A nanobody against an Apple domain-containing protein from Penicillium brevicompactum

A phenylalanine on one of the target's strands meets both the framework and the CDR3 loop of the starting nanobody. It belongs to a site of aromatic, aliphatic and acidic residues on an Apple domain-containing protein from Penicillium brevicompactum. All structures and effects described here come from a structure prediction model, and real binding may differ.

Target sequence: MPSIYASVFLATALALSGAQASSECYQSVHNSTMGFFSGAAFSFSYEVQTAADCLNWCGSLEKCQAWLYVGTECDLYRTAPLSVAEIPGFTLGACV

Starting nanobody: EVQLVESGGGLVQAGGSLRLSCVASGITISRRAMAWYRQPPGNERDWVATIVSTSTFYADSVKGRFTVSRDNAKNTLYLQMNSLEPEDTATYYCWDFRNQIWGQGTLVTVSS

Predicted structure:
């Protein structure tokens, strides 16, 4: 079971559940994970080459709490996701 | 205003085919991450397929039978569904990840 998705979730989500509502949540990376948000991304780009670049862009912005990355598209959000789903191709940066 | 309008649903016998359309307005779908979801009667919405730029991804239950594509000139997302099974009966929705919006849905009923 390469890329065990549940272990990444368990390490970031359960250890941080309920106790961590910080601006650092964007650093919690979840592979093959898509997030559902209450509103639209406040910024986006099609020209972001890696998930790490998407994370760093979010980190450079005070209002960015979460990000979604797929292909070269990086979408930035002001809030944590309401829920998540396991979907190939997506990388999510958020507390879940 | 951003709107997604699905069409092409209907009643089809098992083994048959349908093509669903999702016409977008207020956004340009070119290169954009878009998805198809479905909601079987009495169940939660399930992911079906995603298209981003030129890459496509599929749920295991539909791989080899369904194909997502888009026509940028018509600003339309498609879902080609082949070898339909009764388990494919659902309302099908298109989804815009960036704006976090759904279309109204189109019903597909697959009879045995």
């Amino acid at each position: 079971m390469p890329s065990i998705y549940a272990s990444v979730f368990l390490a970031t989500a359960l250890a941080l559940s309920g106790a961590q509502a910080s601006s650092e949540c964007y650093q919690s990376v979840h592979n093959s994970t898509m997030g559902f948000f209450s509103g639209a991304a406040f910024s986006f780009s099609y020209e972001v080459q890696t998930a790490a670049d998407c994370l760093n862009w979010c980190g450079s912005l005070e209002k960015c709490q979460a990000w979604l990355y797929v292909g070269t598209e990086c979408d930035l959000y002001r809030t944590a996701p309401l829920s998540v789903a396991e979907i190939p191709g997506f990388t999510l940066g958020a507390c879940v | 205003e951003v709107q997604l309008v699905e069409s092409g649903g209907g009643l089809v016998q098992a083994g048959g085919s349908l093509r669903l359309s999702c016409v977008a307005s207020g956004i340009t779908i070119s290169r954009r991450a878009m998805a198809w979801y479905r909601q079987p009667p009495g169940n939660e919405r399930d992911w079906v397929a995603t298209i981003v730029s030129t890459s496509t991804f599929y749920a295991d239950s539909v791989k080899g039978r369904f194909t997502v594509s888009r026509d940028n000139a018509k600003n339309t997302l498609y879902l080609q569904m082949n070898s339909l099974e009764p388990e494919d009966t659902a309302t099908y929705y298109c989804w815009d990840f960036r704006n976090q919006i759904w279309g109204q849905g189109t019903l597909v009923t697959v009879s045995s």

Numbering is sequential along each chain rather than following an antibody scheme. The phenylalanine is the target's Phe36, and the binder's Tyr37, Trp95, Gln100 and Trp102 rest against it. Each trial is compared with the parent, the best design so far, which changes only when a variant beats it. All replacements are in the binder.

The first trial is Phe97→Leu in CDR3, and binding to the target probably persists unchanged. Leucine keeps the packing against the target's Met34 and Phe90, although the backbone hydrogen bond to its Tyr77 goes. An aromatic ring seems unnecessary here. The starting design remains the parent.

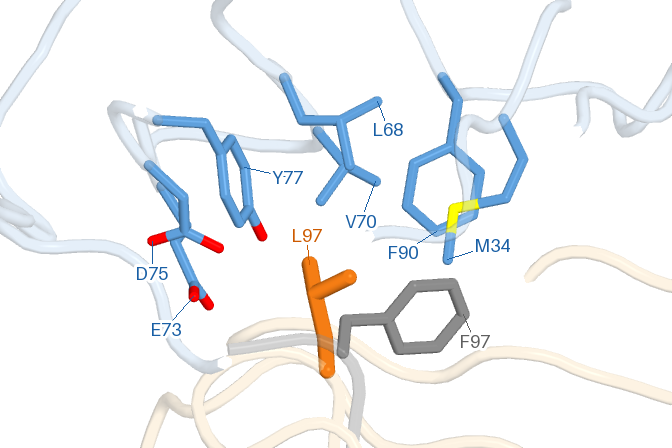
Phe97→Leu near the target's Met34, Tyr77 and Phe90, with the old side chain gray, the new one orange and target residues blue. Each close-up shows one of several predicted models, with close polar atoms joined by dashes; the text goes by what most predictions agree on, which may be fewer bonds.

Against the parent, Phe97→Asn likely wins on binding. Asparagine still touches the target's Met34 and trades the Phe90 and Tyr77 contacts for a hydrogen bond to Asp75. A smaller side chain may fit better at this border between nonpolar and acidic surface. Asn97 is carried forward.

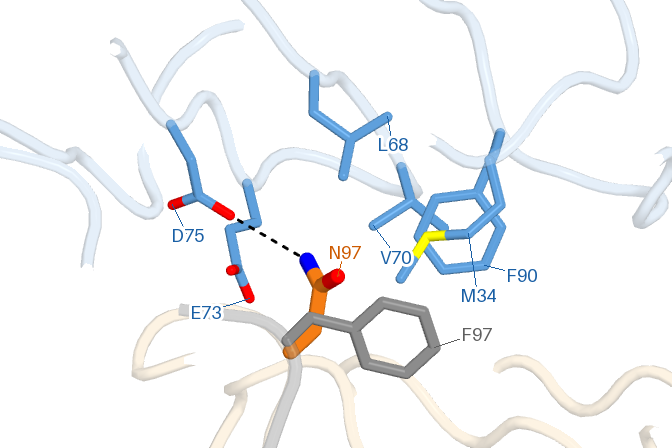
Phe97→Asn beside the target's Met34, Asp75 and Phe90.

Asn99→Gly, also in CDR3, is likely a large improvement. Both residues only graze the target's Gly39 and Ala40, so the contacts do not explain the gain. Glycine's backbone freedom may help this version of the loop settle. Gly99 joins the parent.

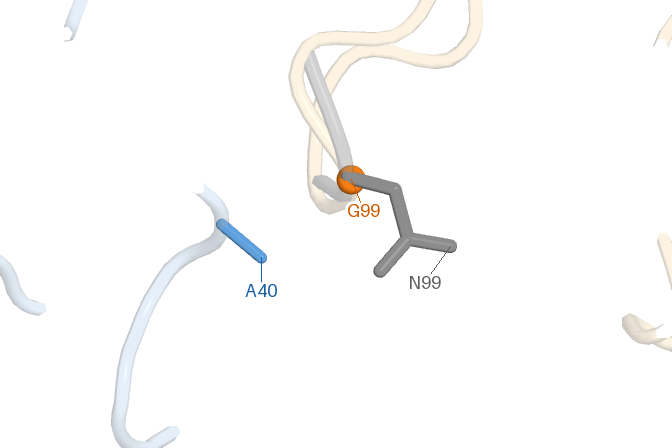
Asn99→Gly next to the target's Ala40.

With Arg31→Met and Ala33→Pro together in CDR1, binding probably deteriorates. Arg31 packs on the target's Tyr46 and forms a salt bridge with Glu47, whereas methionine finds no lasting contact. Proline touches the target's Val70 and Glu73 but, lacking a backbone NH, cannot donate a hydrogen bond to Glu73. Either change could be responsible.

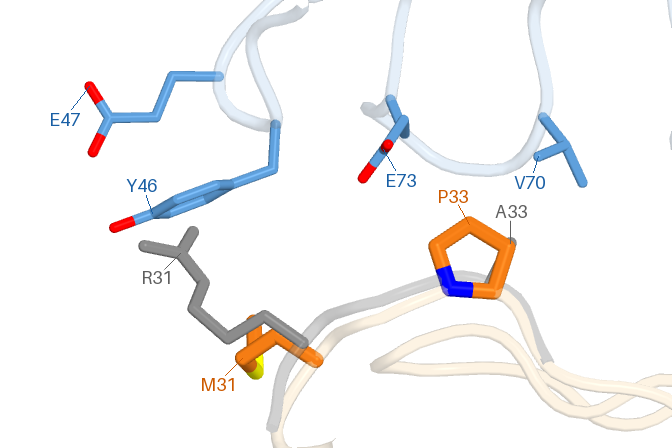
Arg31→Met and Ala33→Pro with the target's Tyr46, Glu47, Val70 and Glu73.

Compared with the parent, Gly99→Ser likely loses heavily on binding. Serine hardly reaches the target, but the neighboring Arg98 loses its backbone hydrogen bond to the target's Ala41 and its packing on Asp75. In this parent, the cost may come from a shift in the loop.

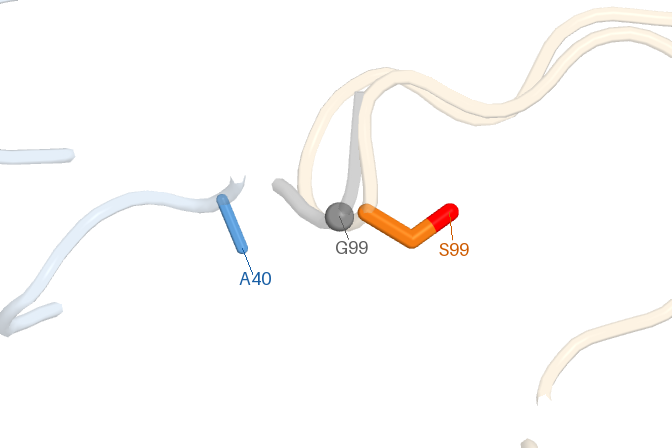
Gly99→Ser next to the target's Ala40.

Asn97→Phe is likely a large setback. The ring regains the target's Met34 and the backbone bond to Tyr77, but the hydrogen bond to Asp75 goes. The binder's Tyr37 and Trp95 also lose packing on the target's Ile87 and Met34, respectively. Although Arg98 gains salt bridges, the result again suggests that less bulk suits position 97.

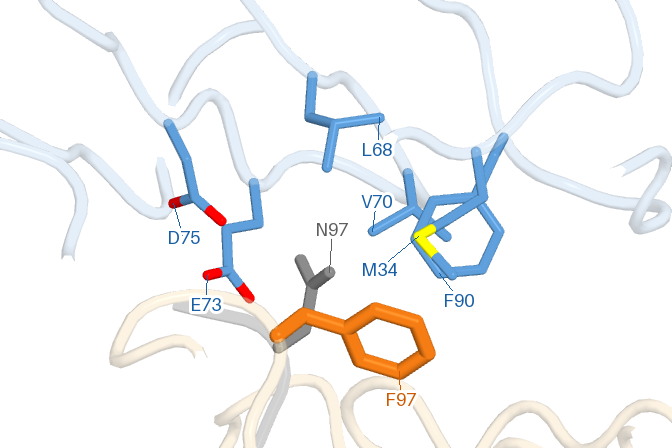
Asn97→Phe among the target's Met34, Asp75 and Phe90.

For the Gln100→Phe variant, in CDR3, binding probably deteriorates sharply. Glutamine lies against the target's Phe36, Phe37, Gly39 and Tyr77, hydrogen bonding to Tyr77 and the Phe37 backbone. A phenyl ring can make neither bond. The model cannot place this variant reliably, so its contacts are unknown.

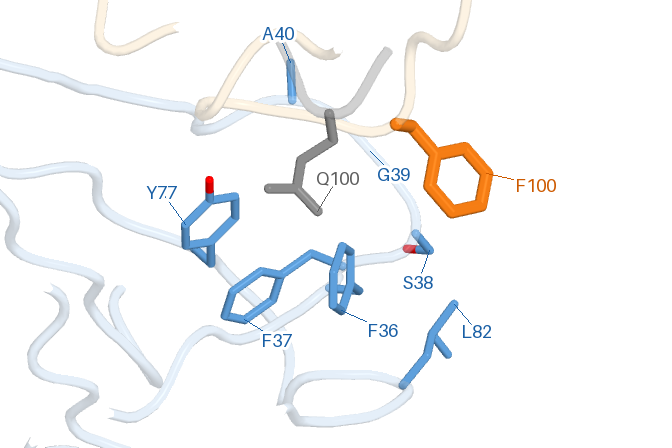
Gln100→Phe, laid onto the parent's pose, near the target's Phe36, Phe37 and Tyr77.

Against the parent, Arg98→Tyr with Gly99→Met likely loses by a wide margin. Tyrosine keeps the backbone bond to the target's Ala41 and the packing on Phe44, but drops the contacts with Tyr46 and Asp75. Methionine rests on the target's Ala40. Lost charge beside an acidic patch and a stiffer loop are both plausible causes.

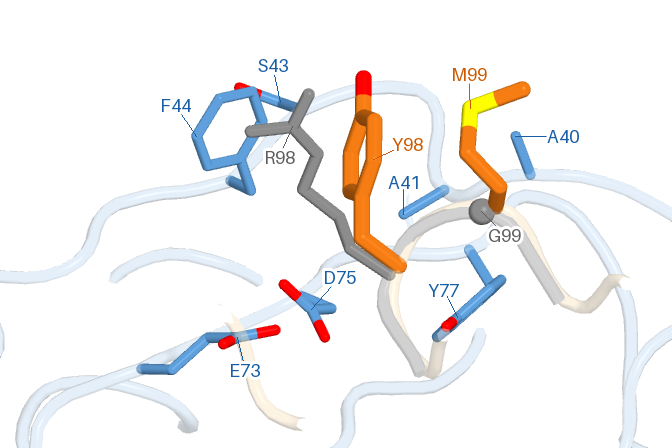
Arg98→Tyr and Gly99→Met near the target's Ala40, Ala41, Phe44 and Asp75.

Arg32→Ile in CDR1 is likely a major setback. Both side chains pack on the target's Tyr46, so the contacts offer no explanation. Perhaps positive charge helps near the target's Glu73, or a branched residue disturbs the loop.

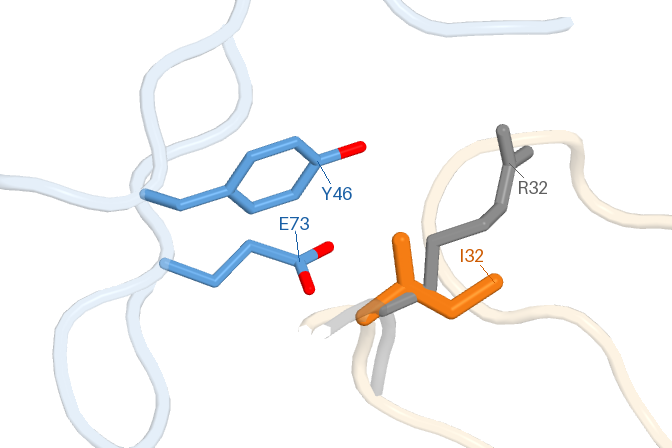
Arg32→Ile beside the target's Tyr46 and Glu73.

For the Asn97→Val variant, binding probably improves. Valine gives up the hydrogen bond to the target's Asp75 but packs on both Met34 and Phe90 and restores the backbone bond to Tyr77. The binder's Arg98 also regains its salt bridge with the target's Glu73. Valine seems to offer phenylalanine's contacts without the bulk, and it enters the parent.

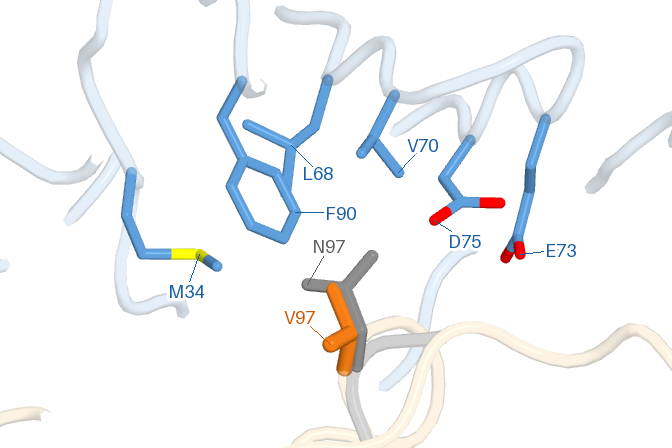
Asn97→Val among the target's Met34, Asp75 and Phe90.

Set against this parent, Arg31→Glu with Arg32→Asn likely loses on binding. Both new residues touch the target's Tyr46, but the salt bridge to Glu47 disappears, as does the one from the binder's Arg98 to Glu73. Making CDR1 more negative plausibly suits this acidic surface poorly, though the two replacements cannot be judged separately.

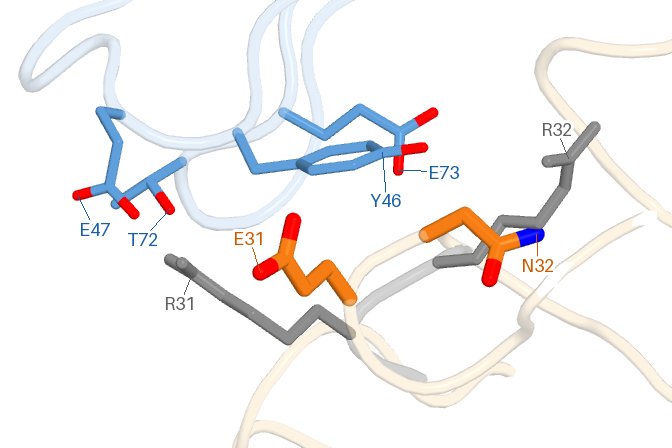
Arg31→Glu and Arg32→Asn facing the target's Tyr46, Glu47 and Glu73.

Gln100→Asp is likely a large step back. The shorter, charged side chain only brushes the target's loop from Phe37 to Ala40 and loses the hydrogen bond to the Phe37 backbone. The binder's Trp102 also leaves the target's Phe36. Polarity alone seems insufficient without glutamine's reach and hydrogen bond donor.

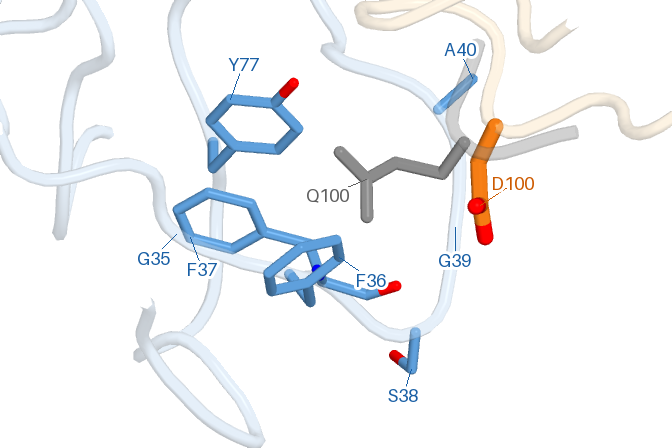
Gln100→Asp beside the target's Phe36, Phe37 and Gly39.

With Val52→Thr in CDR2 and Gly99→Ser together, binding probably improves. Threonine packs on the target's Val70 as valine does, and serine makes only glancing contact. Elsewhere, the binder's Ala33 trades its bond to the target's Glu73 for packing on Phe90, and Arg98 gains a salt bridge with Asp75. Serine alone fared badly in the Asn97 parent, so its effect appears to depend on context. Neither replacement can take sole credit, and both are carried forward.

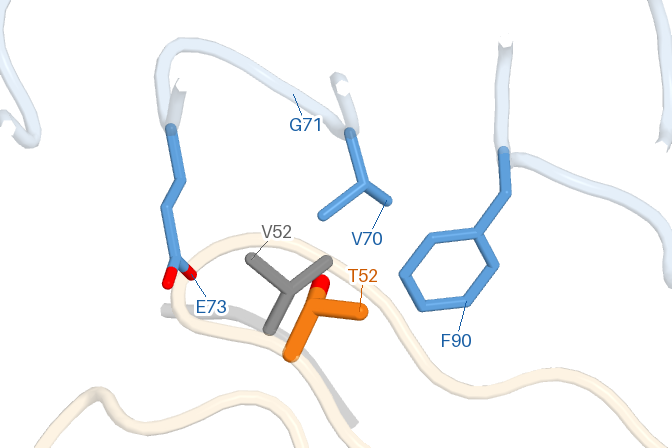
Val52→Thr near the target's Val70, Gly71 and Glu73.

Against the parent, Gln100→Leu likely loses badly on binding. Leucine touches the target's Ser38 and Gly39 but gives up Phe36 and the bond to the Phe37 backbone. As with aspartate, the binder's Val97 and Trp102 lose their links to the target's Tyr77 and Phe36. Glutamine's amide may hold this whole stretch in place.

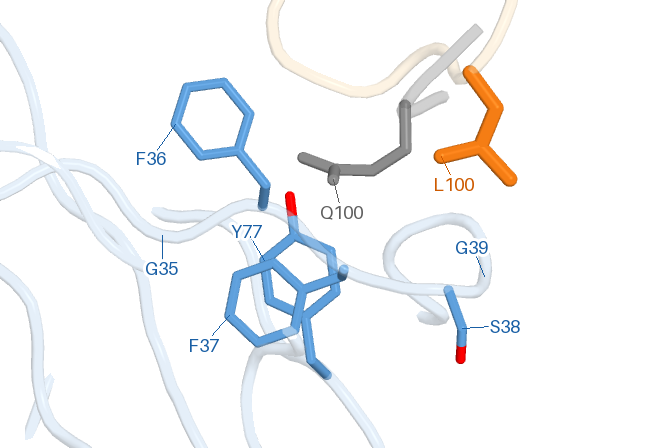
Gln100→Leu beside the target's Phe37, Ser38 and Gly39.

Phe57→Asn in CDR2 with Val97→Tyr is likely a severe setback. Phe57 covers the target's Pro88 and Gly89, while asparagine scarcely reaches Pro88. Tyrosine keeps valine's contacts but brings back a large ring. Lost packing, added bulk or both could be to blame.

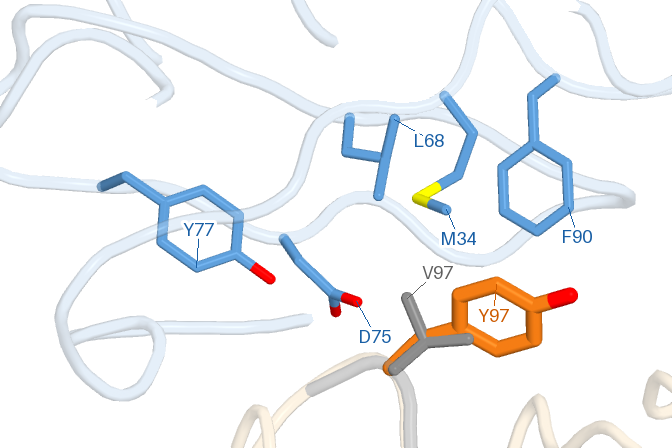
Val97→Tyr among the target's Met34, Tyr77 and Phe90.

For the variant with Val97→Leu and Arg98→Ser, binding probably weakens. Leucine keeps the target's Met34 and Phe90 but loses the backbone bond to Tyr77. Serine forms hydrogen bonds to the target's Glu73 and Asp75 where arginine has salt bridges. Neutral bonds may be a poorer substitute, although leucine could share the cost.

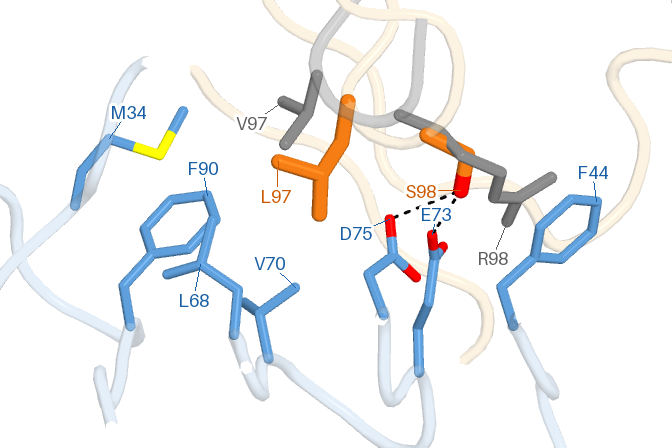
Val97→Leu and Arg98→Ser near the target's Met34, Glu73, Asp75 and Phe90.

Against the parent, Arg98→His likely loses on binding. Histidine keeps the backbone bond to the target's Ala41 and packs on Phe44 and Asp75, but both salt bridges and the hydrogen bond to Tyr46 vanish. This single replacement suggests that arginine's length and charge matter.

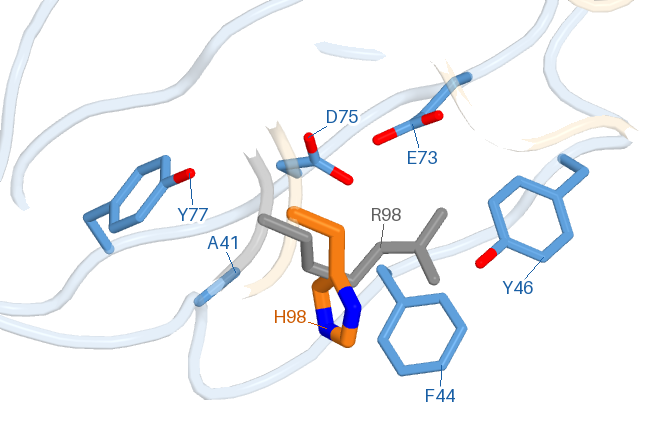
Arg98→His with the target's Phe44, Tyr46, Glu73 and Asp75.

The best design overall carries Val52→Thr, Phe97→Val and Asn99→Ser. It is predicted to bind far better than the starting nanobody, and its interface is modelled with confidence.

Final nanobody: EVQLVESGGGLVQAGGSLRLSCVASGITISRRAMAWYRQPPGNERDWVATITSTSTFYADSVKGRFTVSRDNAKNTLYLQMNSLEPEDTATYYCWDVRSQIWGQGTLVTVSS

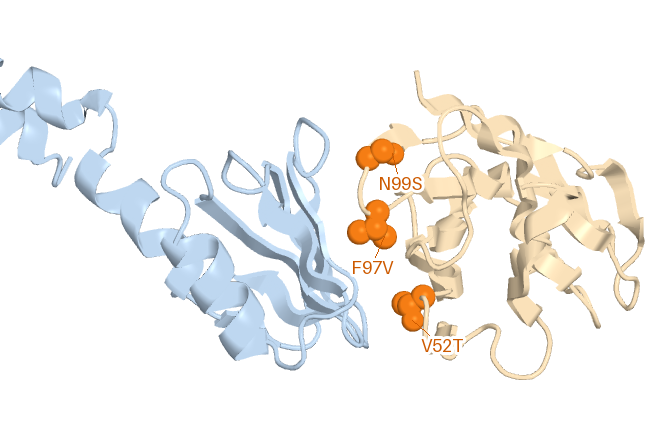
The final complex, with the target pale blue, the binder pale orange and the side chains that differ from the start as orange spheres.

For this target, the predictions favor a binder anchored by CDR3. Position 97 does best with a compact nonpolar side chain against the target's Met34 and Phe90. Position 98 favors arginine, facing the target's Glu73 and Asp75, and position 100 favors glutamine, bonded to the target's Phe37 backbone. Position 99 does well with glycine or serine, depending on the rest of the design.

Around this core, the predictions support keeping the binder's Arg31 and Arg32 near the target's Tyr46 and Glu47, with Thr52 on the target's Val70 and Phe57 on its Pro88, though of these only Arg32 is tested alone. The binder's Tyr37, Trp47, Trp95 and Trp102 supply aromatic packing that no trial replaces. The predictions argue against large rings at position 97, removing positive charge beside the acidic residues, and exchanging Gln100 for a nonpolar or short acidic side chain.